# Tuning an antibody against a pili assembly chaperone domain

Our target was a Rhodobacterales protein containing a pili assembly chaperone N-terminal domain. The site was a patch of strands and adjoining loops, where nonpolar side chains lay among arginines and lysines.

Target sequence: MITFPKLSLLRALALALPLLAMAPNAQAGSVSVSPTRLDGIHSNQTMLTVKAGGRDASLVQLRIVKWKKGTDPNRYSATRNVVVSPPMAKLGPRQELTVRIIRTSKKKPRGQECYRVLIDRLPGPKQRGQTVKLLVRQSVPLCFS

Starting antibody Fv: VH: QVQLQESGPGLVKPSETLSLTCTVSGFSVSKNEWHWVRQAPGKGLEWLGVIYPGGLTSYNTPFTSRLTISVDTSKNQFSLKLSSVTAADTAVYYCARSYFTAFDHWGQGTLVTVSS VL: EIVLTQSPDFQSVTPKEKVTITCRASQSVDQPVHWYQQKPDQSPKLLIKHDSTLESGIPSRFSGSGSGTDFTLTINSLEAEDAATYYCQQSSGSSVTFGQGTKLEIK

Every structure and outcome here was computed, and none was confirmed by experiment. Antibody residues carry VH or VL and are numbered sequentially along each chain; residues without that label belong to the target. Each mutant was made from, and compared with, the best design so far, which we'll call the reference.

## VH E33A

We began in CDR-H1, where VH Glu33 hydrogen-bonded to the target's Ser85. With alanine there, the mutant ranked far lower and could not be placed reliably on the target. Alanine cannot accept that bond, which probably helped position the antibody.

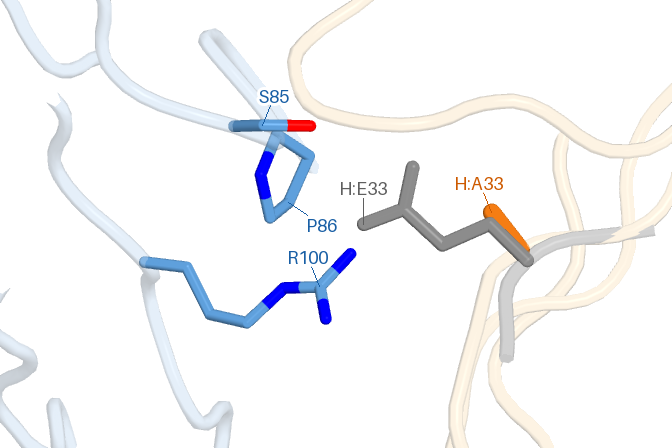
VH E33A is overlaid on the reference pose, with the old side chain gray, the new one orange, and target Ser85, Pro86 and Arg100 blue. The close-ups each come from a single predicted structure, whose polar contacts are dashed; the discussion ignores those that don't recur across predictions.

## VH K31G + VL D30G

Glycines replaced VH Lys31, which grazed Arg100, and VL Asp30, which grazed Arg63 and Arg80. The ranking hardly moved, and we kept the reference. The glycines still brushed Arg100 and Arg80 respectively, so these charges seemed to add little at this stage.

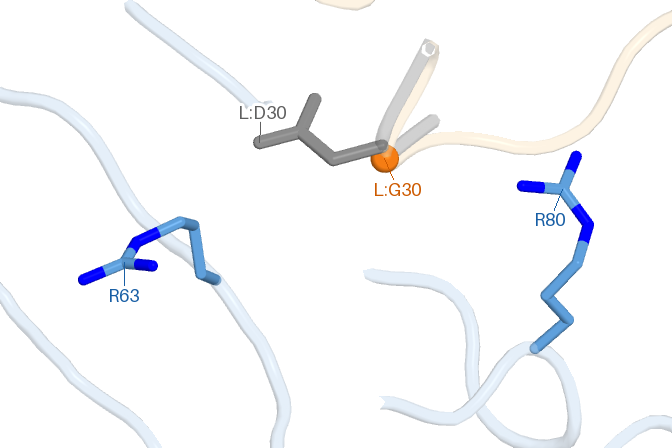
VL D30G is shown with target Arg63 and Arg80.

## VL D51A

In CDR-L2, VL Asp51 formed a salt bridge with Arg80. Swapping it for alanine gave what was expected to be a much weaker binder. No dependable pose emerged, suggesting that this arginine needed its negatively charged partner.

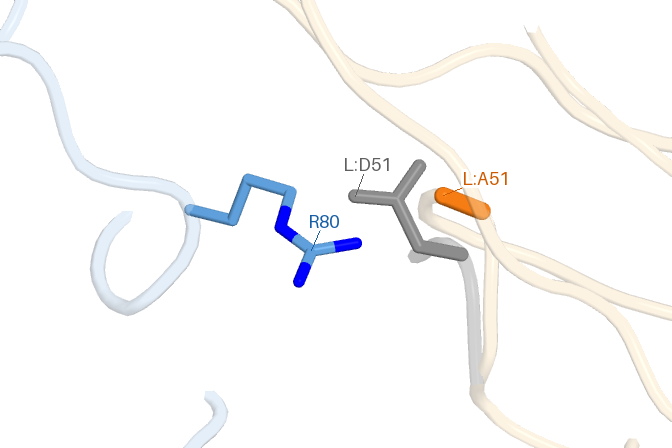
VL D51A appears beside target Arg80.

## VL V29L + VL G93S

Here leucine replaced VL Val29, whose backbone hydrogen-bonded to Arg80, and serine replaced VL Gly93, which lightly touched Met88 from CDR-L3. This mutant ranked higher and became the reference.

Both positions kept their contacts, while VL Asp30 gained a salt bridge with Arg63. Leucine may have settled CDR-L1 so that its neighbor could reach the arginine, but we cannot credit either swap alone.

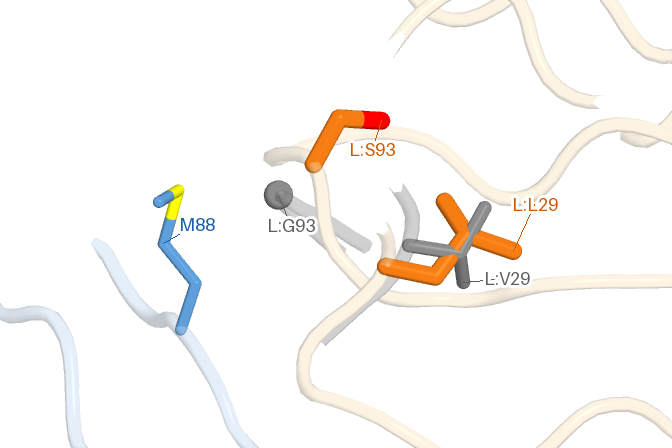
VL V29L + VL G93S is shown with target Met88.

## VH F100N

Now to CDR-H3, where VH Phe100 nestled against Gln45, Val83, Arg100, Ile101 and Ile102. Asparagine in its place ranked far lower.

It packed against Ile102 alone, presumably being too small and polar to cover the patch. The light chain suffered too: VL Asp30 lost its bridge to Arg63, VL Gln31 its packing with Pro87, and VL His50 its packing with Val83.

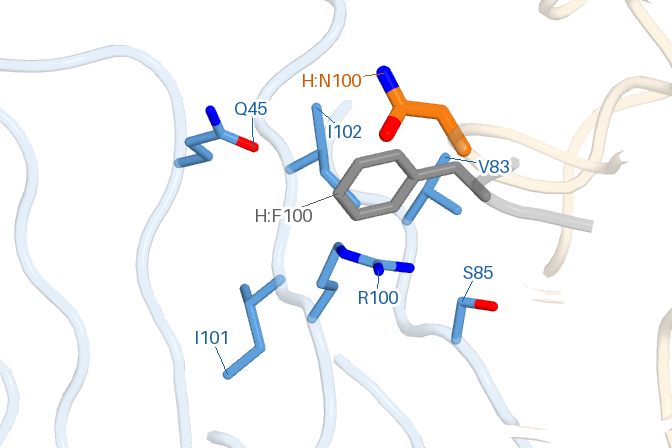
VH F100N is drawn with target residues including Gln45, Val83 and Ile102.

## VH F100L

What about leucine in place of that ring, against Val83, Ile102 and their neighbors? The prediction was a much weaker binder, with no trustworthy pose. Hydrophobicity alone apparently could not substitute for a broad, flat aromatic surface.

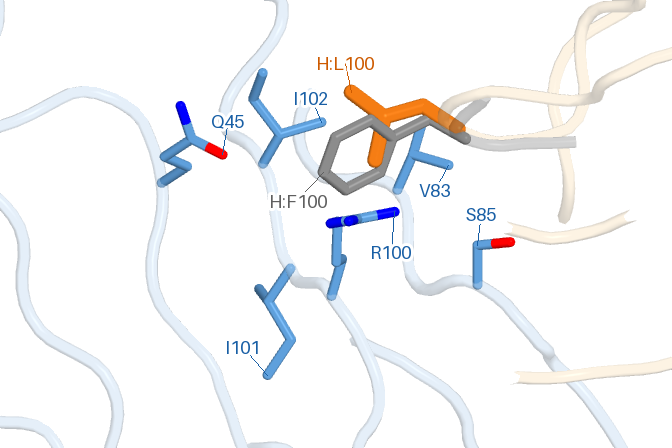
VH F100L appears with target Val83, Arg100, Ile101 and Ile102.

## VH F100K

Lysine then replaced VH Phe100 on the same patch, which included Arg100. This mutant ranked far lower, and its placement was uncertain. A flexible, positive side chain was probably a poor match for nonpolar surface beside an arginine.

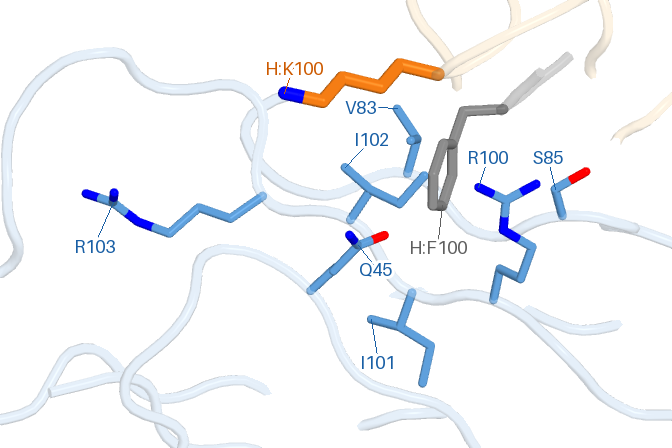
VH F100K is shown with target Val83, Arg100, Ile102 and Arg103.

## VH L56H

Over in CDR-H2, VH Leu56 rested against Leu91, Gln95 and Leu97. A swap to histidine ranked far lower.

The histidine lay against Ala89 and Lys90 instead and hydrogen-bonded to the Lys90 backbone, while the bridge from VL Asp30 to Arg63 disappeared. The new bond seemingly could not repay the cost of accommodating a polar ring.

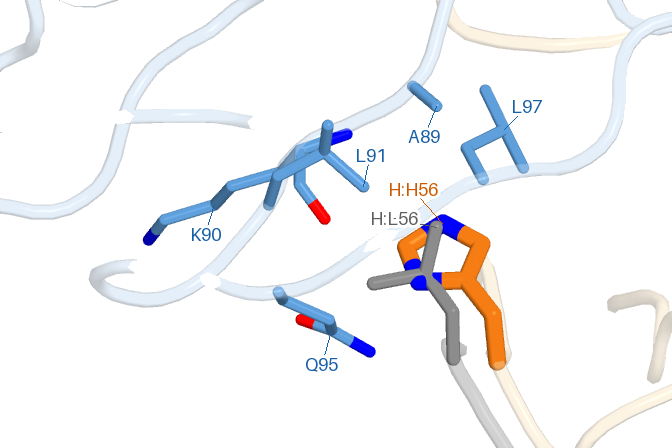
VH L56H is drawn with target Ala89, Lys90, Leu91, Gln95 and Leu97.

## VL L29G

VL Leu29, which bonded to Arg80 through its backbone, was changed to glycine. The result was expected to bind much more weakly, and no reliable pose was found. Glycine retains the backbone groups, so the side chain probably mattered by holding the loop in shape.

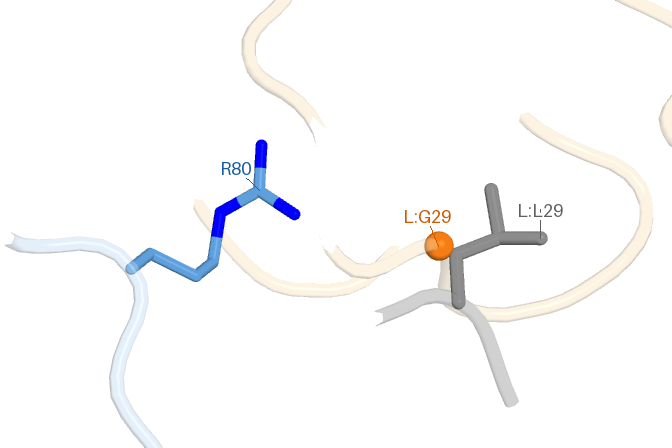
VL L29G appears beside target Arg80.

## VH A102P + VL L29I

Proline replaced VH Ala102, which had no consistent target contact, and isoleucine replaced VL Leu29, the backbone partner of Arg80. Together they ranked lower.

The Arg80 bond survived, the proline made no steady contact, and VL Thr53 gained packing with Lys106. However, the Arg63 bridge was lost, as was the packing of VL Gln31 with Pro87 and VL His50 with Val83. Either the rigid proline or the differently branched isoleucine could have distorted a loop.

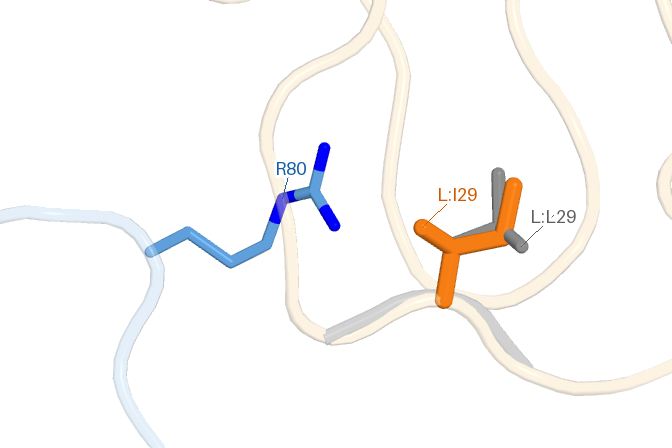
VL L29I is shown near target Arg80, with the reference overlaid on the mutant's pose.

## VH L56D

Aspartate took the place of VH Leu56, next to Leu91, Gln95 and Leu97. This design ranked far below the reference and yielded no convincing pose. Stripping water from a carboxylate beside the target's leucines was probably too costly.

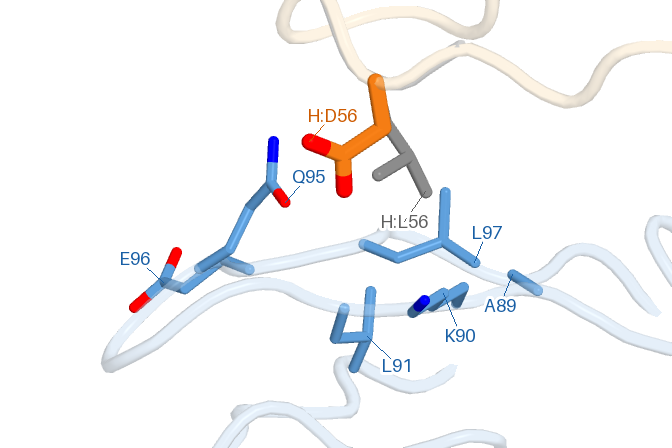
VH L56D is overlaid on the reference pose near target Leu91, Gln95, Glu96 and Leu97.

## VL S93I

VL Ser93, just brushing Met88, became isoleucine. The mutant ranked about level with the reference, so serine stayed.

Isoleucine packed against Gln61 and Met88, and the pose shifted. The heavy chain gained packing with Val84, Pro86 and Met88, but VH Leu56 left Leu91 and Leu97, and VH Tyr99 lost its hydrogen bond to Gln45. Gains and losses appeared to cancel.

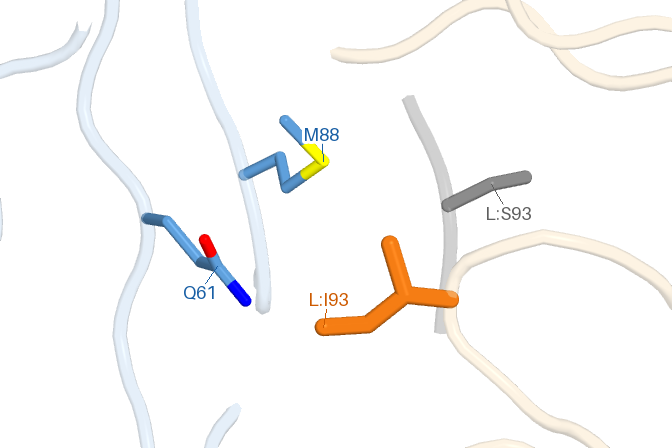
VL S93I is drawn with target Gln61 and Met88.

## VH F100Q

Glutamine replaced VH Phe100, the ring lying across Gln45, Val83 and Arg100 through Ile102. A weaker binder was predicted, though the drop was smaller than for the other swaps here.

Like asparagine, glutamine packed only against Ile102 and cost the same light-chain contacts. New hydrogen bonds, from the VH Lys31 backbone to Arg100 and from VL Gln31 to the Val84 backbone, may have softened the loss.

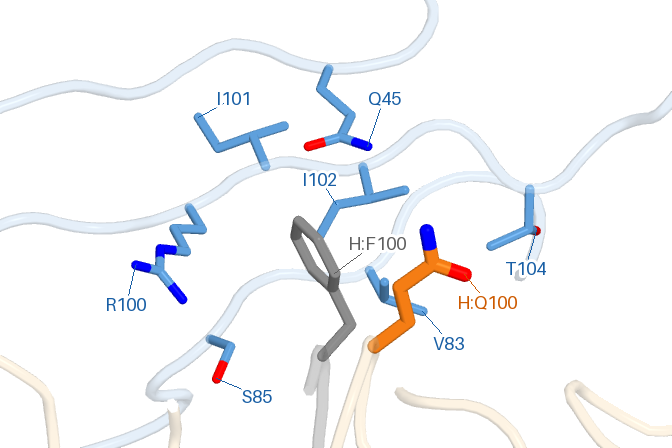
VH F100Q appears with target Val83, Arg100, Ile102 and Thr104.

## VH L56G

Glycine replaced VH Leu56, which leaned on Leu91, Gln95 and Leu97. The mutant ranked higher, and we carried it forward as the reference.

Glycine itself only skimmed Lys90, Leu91 and Gln95, but consider its neighbors. VH Tyr52 gained packing with Ala89 and a hydrogen bond to the Met88 backbone, and VH Thr57 formed a backbone-to-backbone bond with Lys90. Glycine's small size or flexibility probably let the loop meet the strand in a way that leucine, histidine and aspartate did not.

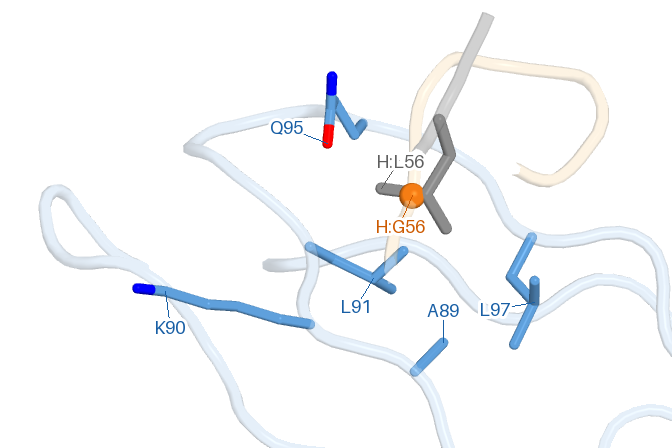
VH L56G is shown with target Ala89, Lys90, Leu91, Gln95 and Leu97.

## VH G55E + VH G56L

Glutamate replaced VH Gly55, which grazed Gln95, and leucine replaced VH Gly56, which grazed Lys90, Leu91 and Gln95. The pair ranked far lower.

Glutamate found no steady partner. Leucine packed against Leu91 and Gln95, but VH Tyr52 lost its contacts with Met88, Ala89 and Leu97. That fit the idea of bulk holding the loop away, although glutamate's share was not tested alone.

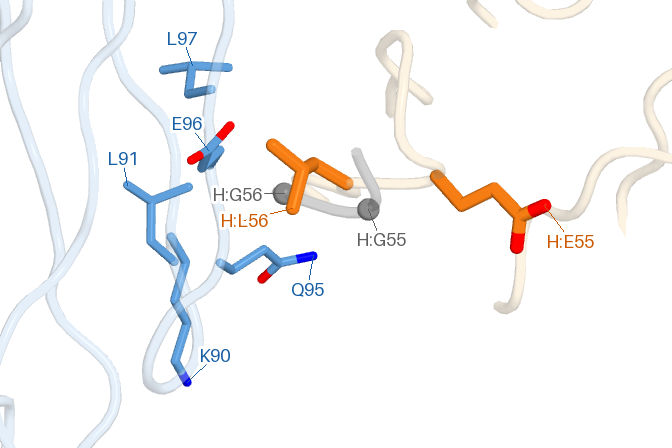
VH G55E + VH G56L is drawn with target Lys90, Leu91, Gln95, Glu96 and Leu97.

## VH L56G + VL V29L + VL G93S

The best design carried these three swaps. It ranked far higher than the start, and its interface was predicted with confidence.

Final sequence: VH: QVQLQESGPGLVKPSETLSLTCTVSGFSVSKNEWHWVRQAPGKGLEWLGVIYPGGGTSYNTPFTSRLTISVDTSKNQFSLKLSSVTAADTAVYYCARSYFTAFDHWGQGTLVTVSS VL: EIVLTQSPDFQSVTPKEKVTITCRASQSLDQPVHWYQQKPDQSPKLLIKHDSTLESGIPSRFSGSGSGTDFTLTINSLEAEDAATYYCQQSSSSSVTFGQGTKLEIK

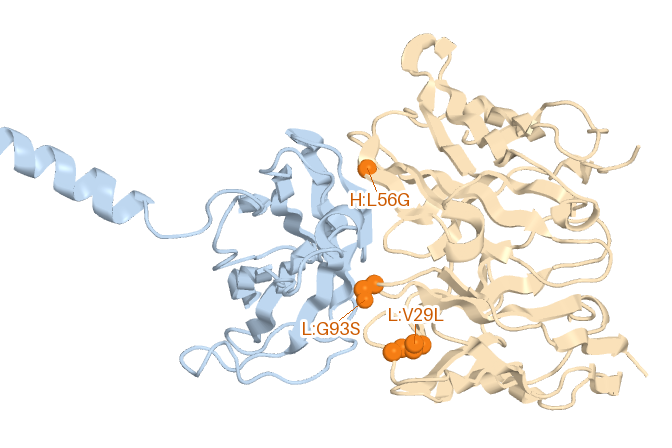
The whole complex shows the target in pale blue and the antibody in pale orange, with side chains that differ from the start as orange spheres.

So what did this target want? In the heavy chain, the predictions favored phenylalanine at VH 100, covering the patch around Val83 and Ile102, and hydrogen bonding from VH Glu33 to Ser85. They also favored glycine at VH 56, with VH Tyr52 and VH Thr57 bonding to the target's backbone. VH Tyr99 bonded to Gln45 but was never varied.

In the light chain, they favored aspartate at VL 51, opposite Arg80. VL Leu29 and VL Ser93 were preferred as a pair, accompanied by a salt bridge from VL Asp30 to Arg63.

The predictions argued against removing the carboxylates at VH 33 and VL 51, giving up the ring at VH 100, placing glycine at VL 29, or putting bulk or charge at VH 56.